Student: The target is a multidrug ABC transporter ATP-binding protein from Eubacteriales, possibly just one domain of it: MPYIEVKNYSKTLKKRLVLDDANLEVVKGEVVGLYGRNGSGKTMLLRAIAGLILPDEGMVLVNGVELKGSNRFPKSCGLIIETLEFWDNLDAKSTLEVISAVNNIASEDDIARALARVGLDPNDKTKVKKFSLGMKQKLAIAQAIFEKPDLLLLDEPTNSLDKESRDNFVKIIKEEKERGCTIIISSHIMEDLNNCCDRIVEIESGKIRN

The starting design is a 77-residue minibinder: QRYVEELEKAESYQEIREILEKNPELRKKLVKYLMEEFGFKNKDEIIEFFKFQSALGLYEVRKFAKKVKENPDFLEQ

Here is the predicted structure of the unmutated complex.
Amino acid sequence: MPYIEVKNYSKTLKKRLVLDDANLEVVKGEVVGLYGRNGSGKTMLLRAIAGLILPDEGMVLVNGVELKGSNRFPKSCGLIIETLEFWDNLDAKSTLEVISAVNNIASEDDIARALARVGLDPNDKTKVKKFSLGMKQKLAIAQAIFEKPDLLLLDEPTNSLDKESRDNFVKIIKEEKERGCTIIISSHIMEDLNNCCDRIVEIESGKIRN
Amino acid sequence: QRYVEELEKAESYQEIREILEKNPELRKKLVKYLMEEFGFKNKDEIIEFFKFQSALGLYEVRKFAKKVKENPDFLEQ
């Protein structure tokens, strides 16, 4: 039974057809890689599955529920989409504390553990504005996982990571899969997907191939 | 003006709510911004959006505040 179903999904934004009769099925607990060039529709497909855009034609179902109306968004989702900017003057721990306060899902231990998992020191008071691009990416990964979501939608999550951090990311994905998480990871780098995905689908010009 | 700068710098959901309660015109602009950006049909979808992705929701508030600060006519009705 598919956990995610993208059915005949088409969307035009600003006079450009960004998704073109896209079809995808993902089973629960599967790690699926989306391979394609920048501008191929990877980000837009993740936005579609997250309910952040609505189709002109077709539909998305998550866990058997069509994403529309009062069910617009998946119930439990960690997301890396585009360059998410945090607060320049907060440290990493404070950043996640601000985010966690909206839903009150994560404990202080959950925050500290998520930061440690991505290789950030939970007690480091360094402000985000002084973070390297790699540290900012690690924080983005931590914010995606720290509330233990059922679904992870990760757009180019390994950008700006060195080799050790990319290897650590693979470990994190395997741990989230073992927890029962369903995961979609986009990349333009095939090797990054091969290391952690159960299967890889290609997207080009808004169409999913194969 | 000052509320826009406070909104851009707000570091909690409670702080954002308090600023918007004190400035209904700014709140109306934010609601319009989010409805246009994401295609929301009502305020309940906005509430669900923040529950769905608090990091993204808070970021969109900061983006909105920056746009209003840089262009006071942004989303004028």

Where does it sit?

Tutor: Binder Phe38, Phe40, Phe49 and Phe52 cover a patch around target Leu52, Arg72 and Phe73. The binder's fifth helix lies along target Leu84, Glu85, Trp87 and Ile99, with the loop holding binder Ala10 and Glu11 alongside. All structures and binding effects here come from prediction, not laboratory measurement. Each variant is compared with the reference, the best design so far.

Student: What does Phe40Gln/Lys51Phe do to the binder?

Tutor: It is expected to be a far weaker binder, with no reliable pose. In the reference, Phe40 rests against target Arg72 and Phe73, and Lys51 makes a backbone hydrogen bond with target Asn103. Lost nonpolar packing or added bulk could be responsible.

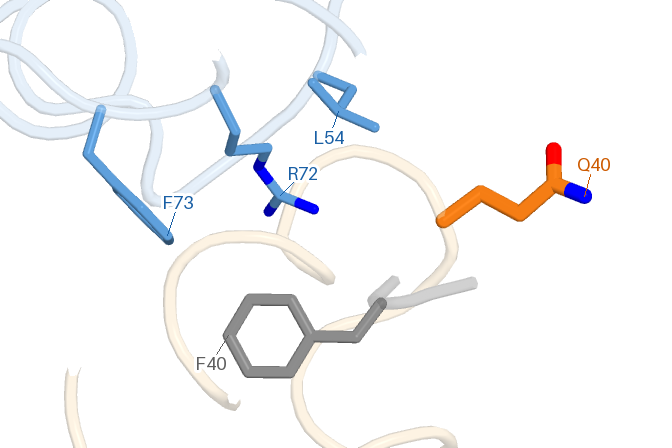
Phe40Gln overlaid on the reference pose near target Leu54, Arg72 and Phe73, with the old side chain gray, the new orange and target residues blue. In every panel, a dashed line is a polar contact in that particular model; the description keeps to bonds found in a majority of the models.

Student: And Glu11Thr/Glu60Gln?

Tutor: This is predicted to strengthen binding, and becomes the reference. Loop residue 11 trades target Leu90 for Trp87 and Val98, nonpolar neighbours that plausibly suit threonine's methyl group. Residue 60 has no consistent contact before or after, but may share the credit.

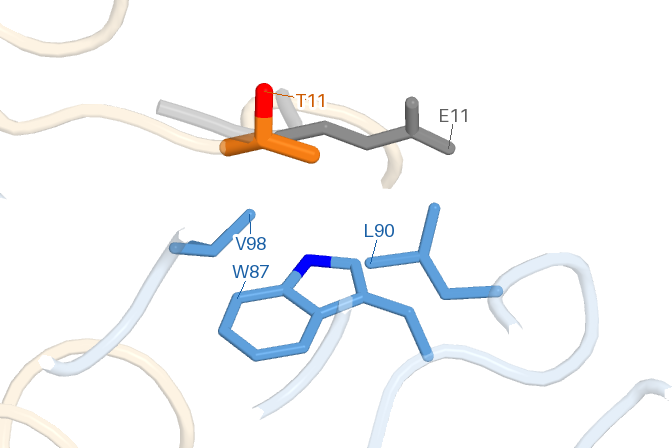
Glu11Thr with target Trp87, Leu90 and Val98.

Student: What about Phe38Gly/Ala55Glu?

Tutor: The modelled interaction gets much weaker, and the binder's placement becomes uncertain. Glycine removes the ring lying on target Leu52, while glutamate puts a charge where Ala55 met target Ile99. Either could be costly.

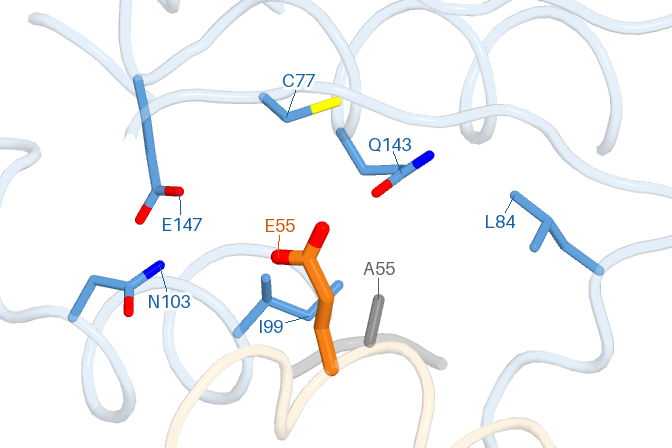
Ala55Glu among target Leu84, Ile99 and Gln143.

Student: How does Phe38Ile/Lys63Leu fare?

Tutor: It is predicted to bind more weakly. Ile38 keeps the contact with target Leu52 and the backbone bond to Arg72, while Leu63, previously a lysine without a partner, grazes target Thr83 and Glu85. Binder Tyr59 gains packing, but binder Phe52 leaves target Ala50, Pro74 and Cys77, which may matter more.

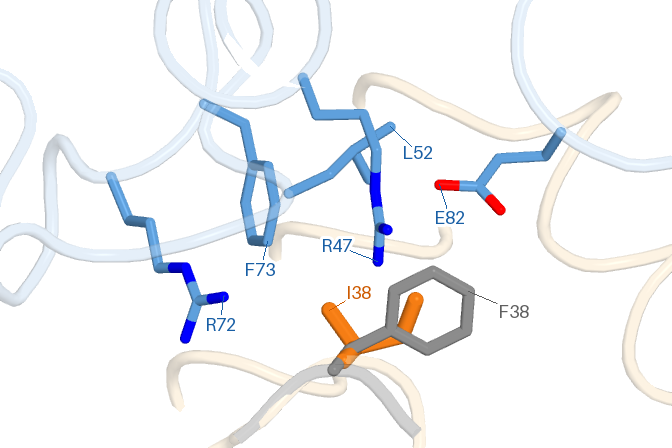
Phe38Ile near target Leu52, Arg72 and Phe73.

Student: Phe49Trp/Phe52Ser?

Tutor: The pair is predicted to weaken binding. Trp49 still covers target Leu52 and Phe73, but Ser52 keeps only Phe73, giving up Ala50, Pro74 and Cys77. The binder shifts, forming salt bridges from its Glu37 to target Lys14 and Arg47. These apparently cannot replace the lost packing.

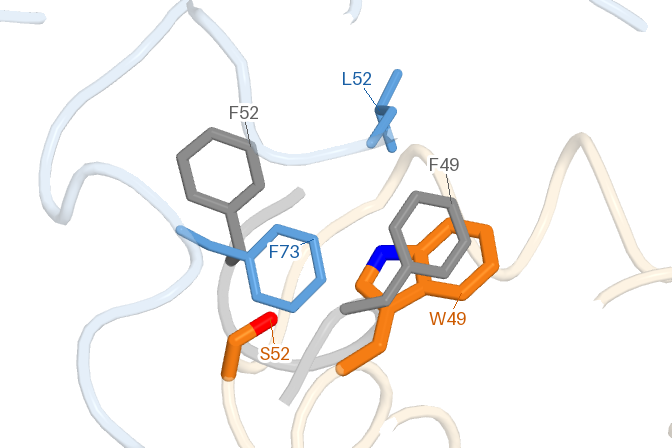
Phe49Trp/Phe52Ser by target Leu52 and Phe73, with the old binder laid onto the new pose.

Student: What happens with Ala10Leu/Lys51Trp?

Tutor: It is predicted to be severely damaging, leaving no dependable pose. Both positions had made backbone hydrogen bonds, Ala10 with target Trp87 and Lys51 with target Asn103. Bulkier side chains may obstruct that close approach.

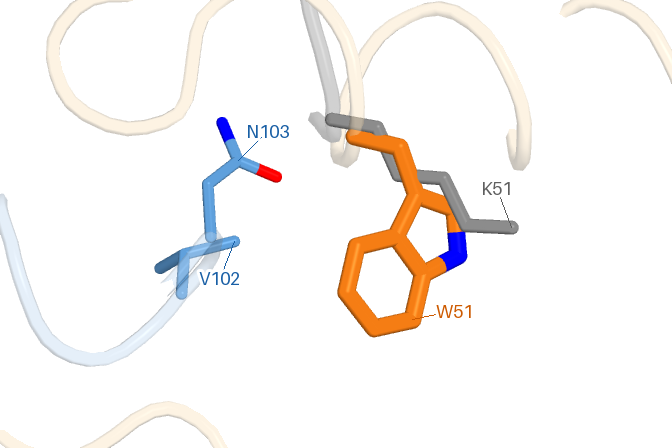
Lys51Trp beside target Val102 and Asn103.

Student: And Phe40Leu/Glu45Asp?

Tutor: This is predicted to be tolerated, ranking about level with the reference, which stays. Leu40 only brushes target Arg72 and Phe73, and the shorter Asp45 loses the salt bridge to Arg72. Neither the ring nor that bridge seems essential.

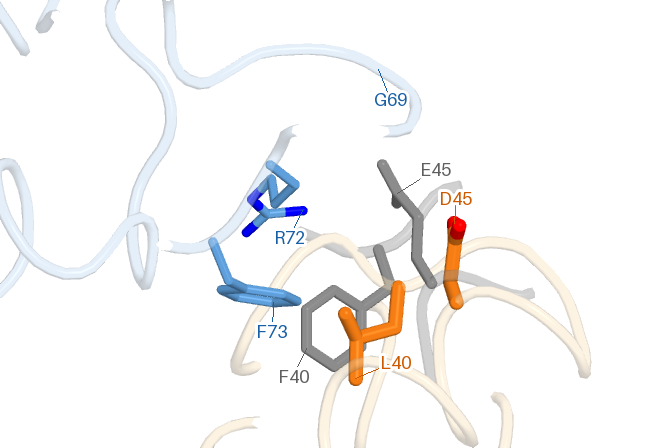
Phe40Leu/Glu45Asp near target Arg72 and Phe73.

Student: What of Thr11Met/Gln53Leu?

Tutor: The modelled interaction gets weaker. Met11 adds target Leu90 to its neighbours, and Leu53 gains target Leu52 and Phe73. However, leucine cannot make glutamine's hydrogen bond to the target Cys77 backbone, and binder Phe52 slips off Ala50 and Pro74. Extra nonpolar contact need not mean a better fit.

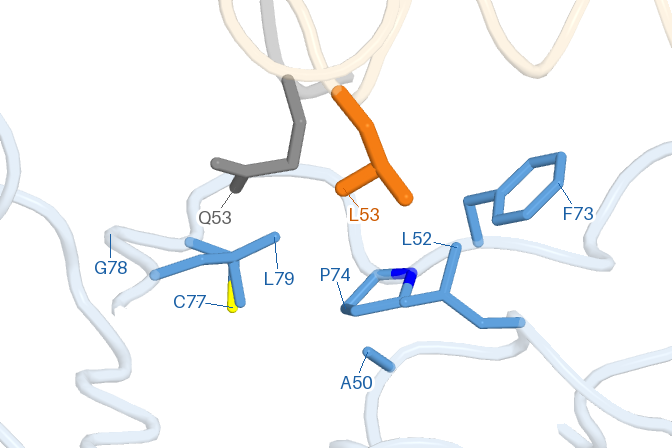
Gln53Leu among target Leu52, Phe73, Cys77 and Leu79.

Student: Ala10Val/Tyr59Lys?

Tutor: That variant is expected to be a much weaker binder. Val10 retains the backbone bond to target Trp87. Lys59 still bonds to the target Thr83 backbone and gains a salt bridge to Glu82, but loses tyrosine's packing on Leu84 and Glu85, perhaps the more valuable interaction.

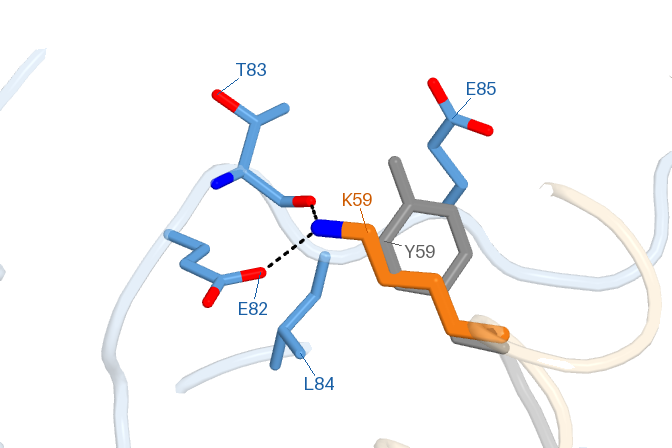
Tyr59Lys with target Glu82, Thr83, Leu84 and Glu85.

Student: How about Glu45Met/Glu48Lys, in the fourth helix?

Tutor: They are predicted to weaken binding. Met45 swaps the salt bridge for packing on target Arg72 and Phe73; Lys48 stays on Phe73 and bonds to the target Ser70 backbone. Since Asp45 lost the bridge harmlessly, the cause might be a more positive surface near Arg72.

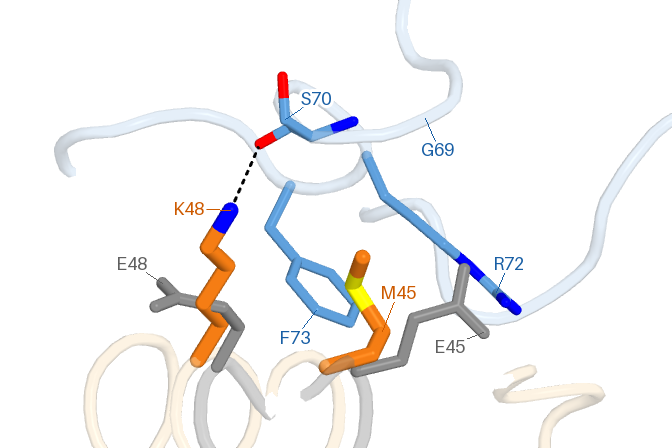
Glu45Met/Glu48Lys near target Ser70, Arg72 and Phe73.

Student: And Phe38Ala/Glu45Lys?

Tutor: It is predicted to bind far more weakly, and no trustworthy pose emerges. Alanine offers little to cover target Leu52, and lysine may repel target Arg72, the old glutamate's partner.

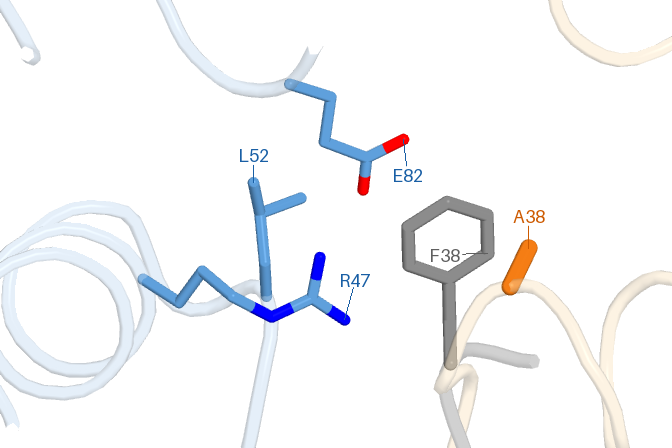
Phe38Ala overlaid on the reference pose near target Arg47, Leu52 and Glu82.

Student: What does Ser54Leu/Tyr59Lys do?

Tutor: It is predicted to be damaging. Leu54 keeps target Val102 and reaches Val98, but loses serine's bond to the Ile99 backbone, and binder Ala55 leaves Ile99 too. Lys59 again pairs with target Glu82 while abandoning Leu84, so looser packing along this helix is a plausible cause.

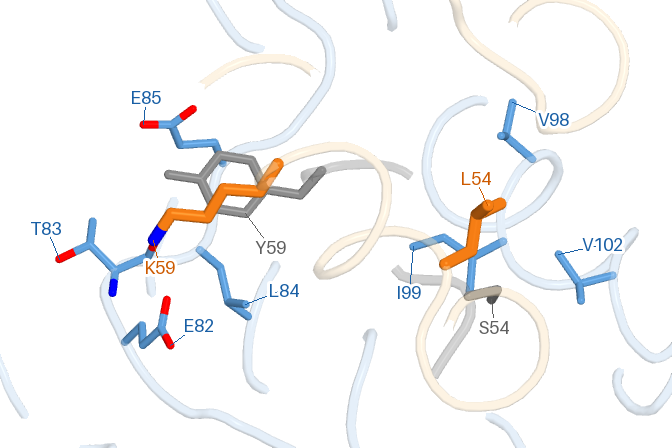
Ser54Leu/Tyr59Lys with target Glu82, Leu84, Val98 and Val102.

Student: Gln53Phe/Arg62Asn?

Tutor: The modelled interaction gets far weaker. Phe53 loses the bond to target Cys77 and spreads over Ala50, Pro74 and Cys77, apparently displacing binder Phe52. The short Asn62 loses arginine's bond to the target Glu85 backbone and scarcely reaches Phe86 and Trp87.

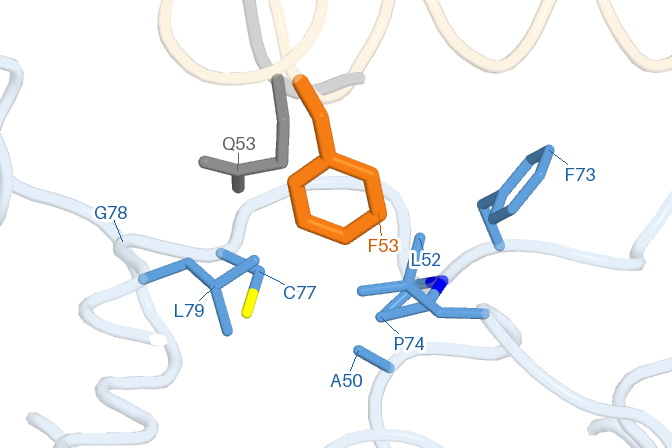
Gln53Phe among target Ala50, Pro74, Cys77 and Leu79.

Student: What about Glu48Met/Tyr59Lys?

Tutor: This is predicted to weaken binding greatly. Met48 keeps target Phe73 and adds Ser70. Lys59 bonds to target Gln143 but gives up Thr83, Leu84 and Glu85. Every Lys59 variant so far loses Leu84, suggesting the ring matters, though each has a second edit.

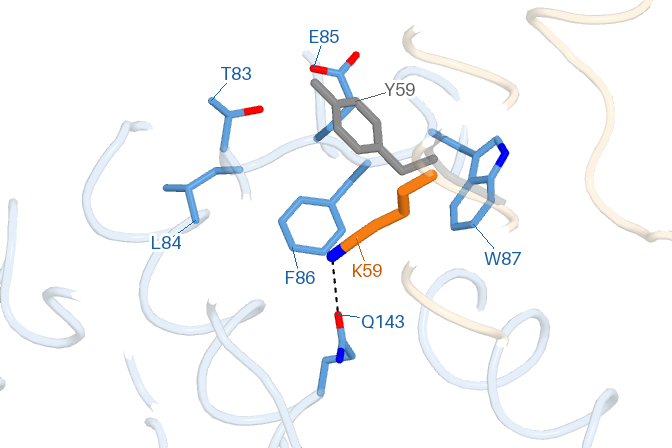
Tyr59Lys near target Thr83, Leu84, Glu85 and Gln143.

Student: And Ala10Arg/Phe40Tyr?

Tutor: It is expected to be a far weaker binder. Arg10 loses the backbone bond to target Trp87, Tyr40 comes away from target Arg72 and Phe73, and binder Phe38 loses its bond to Arg72. Both edits add size and polarity, which these loops may not accommodate.

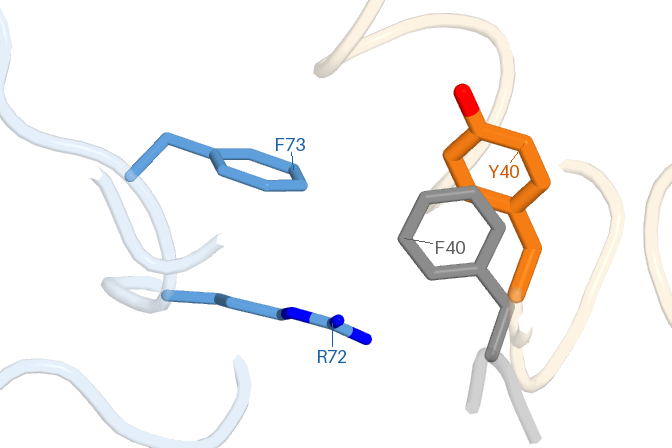
Phe40Tyr by target Arg72 and Phe73.

Student: How does Phe38Tyr/Ser54Pro do?

Tutor: The pair is predicted to be advantageous, and is carried forward as the reference. Tyr38 preserves the packing on target Leu52 and the backbone bond to Arg72. Pro54 stays on target Val102 but loses the Ile99 bond. These contacts don't explain the gain; proline may stiffen the start of the fifth helix.

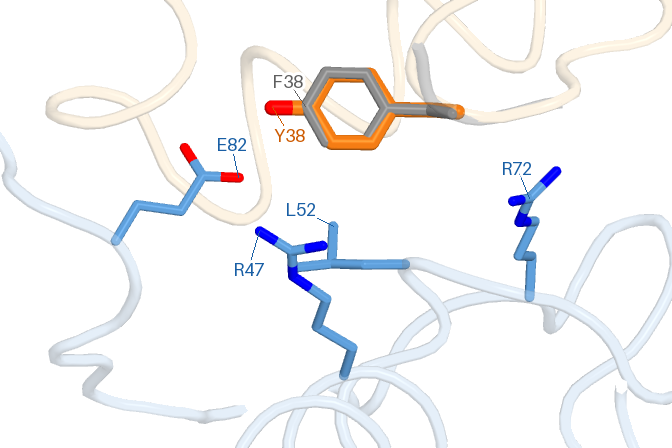
Phe38Tyr near target Arg47, Leu52, Arg72 and Glu82.

Student: Gln53His/Lys69Ile?

Tutor: Predicted binding is essentially unchanged, so the reference stands. His53 bonds to the backbone of target Ala50 instead of Cys77 and packs more widely, perhaps offsetting binder Phe52's loss of Ala50 and Pro74. Residue 69 stays out of steady contact.

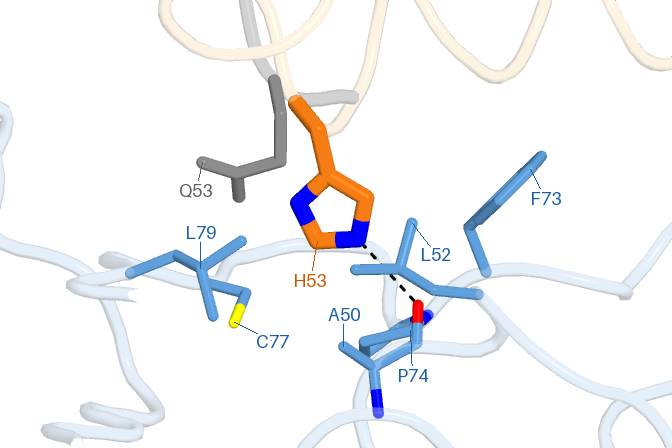
Gln53His among target Ala50, Phe73, Cys77 and Leu79.

Student: And Lys51Thr/Leu58Trp?

Tutor: It is predicted to bind more weakly. Thr51 keeps the backbone bond with target Asn103, and Trp58 adds target Val98 to Trp87. But binder Tyr59 and Gln60 lose hydrogen bonds to target Thr83 and Glu82, possibly because the larger ring nudges their helix.

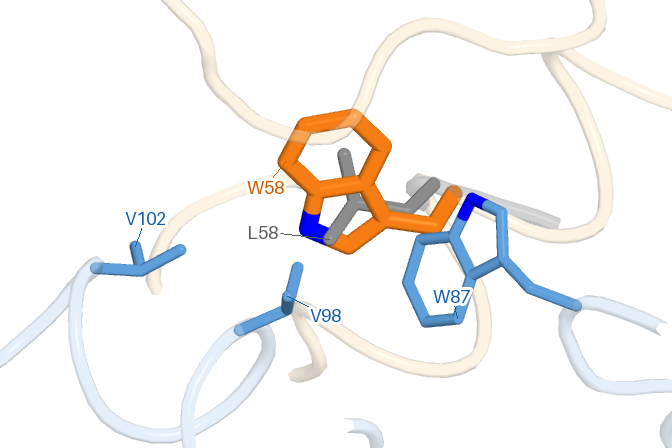
Leu58Trp with target Trp87, Val98 and Val102.

Student: Which design comes out best overall?

Tutor: The one carrying Glu11Thr/Phe38Tyr/Ser54Pro/Glu60Gln: QRYVEELEKATSYQEIREILEKNPELRKKLVKYLMEEYGFKNKDEIIEFFKFQPALGLYQVRKFAKKVKENPDFLEQ

It is predicted to bind far more tightly than the start, with a confidently modelled interface in which its Gln60 now bonds to target Glu82.

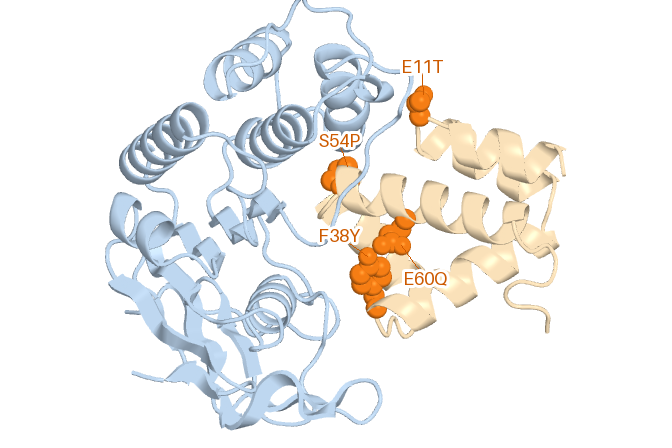
The final complex, target pale blue and binder pale orange, with side chains that differ from the start as orange spheres.

Student: So what does this target want from a binder?

Tutor: Edits came in pairs, so individual preferences are inferences. The predictions favor aromatic rings at binder positions 38, 49 and 52 over the target's Leu52 and Phe73 patch, with phenylalanine or leucine at 40. Position 53 suits glutamine or histidine, which can bond to the target backbone.

Along the other side, they favor Tyr59 on target Leu84, a long Arg62 reaching target Glu85 and Trp87, and compact residues elsewhere: Ala10, Thr11, Pro54 and Ala55.

They argue against shrinking binder residues 38 or 52, enlarging 10, putting aromatic bulk at 51 or 58, adding positive charge near target Arg72, and trading Tyr59's packing for a salt bridge.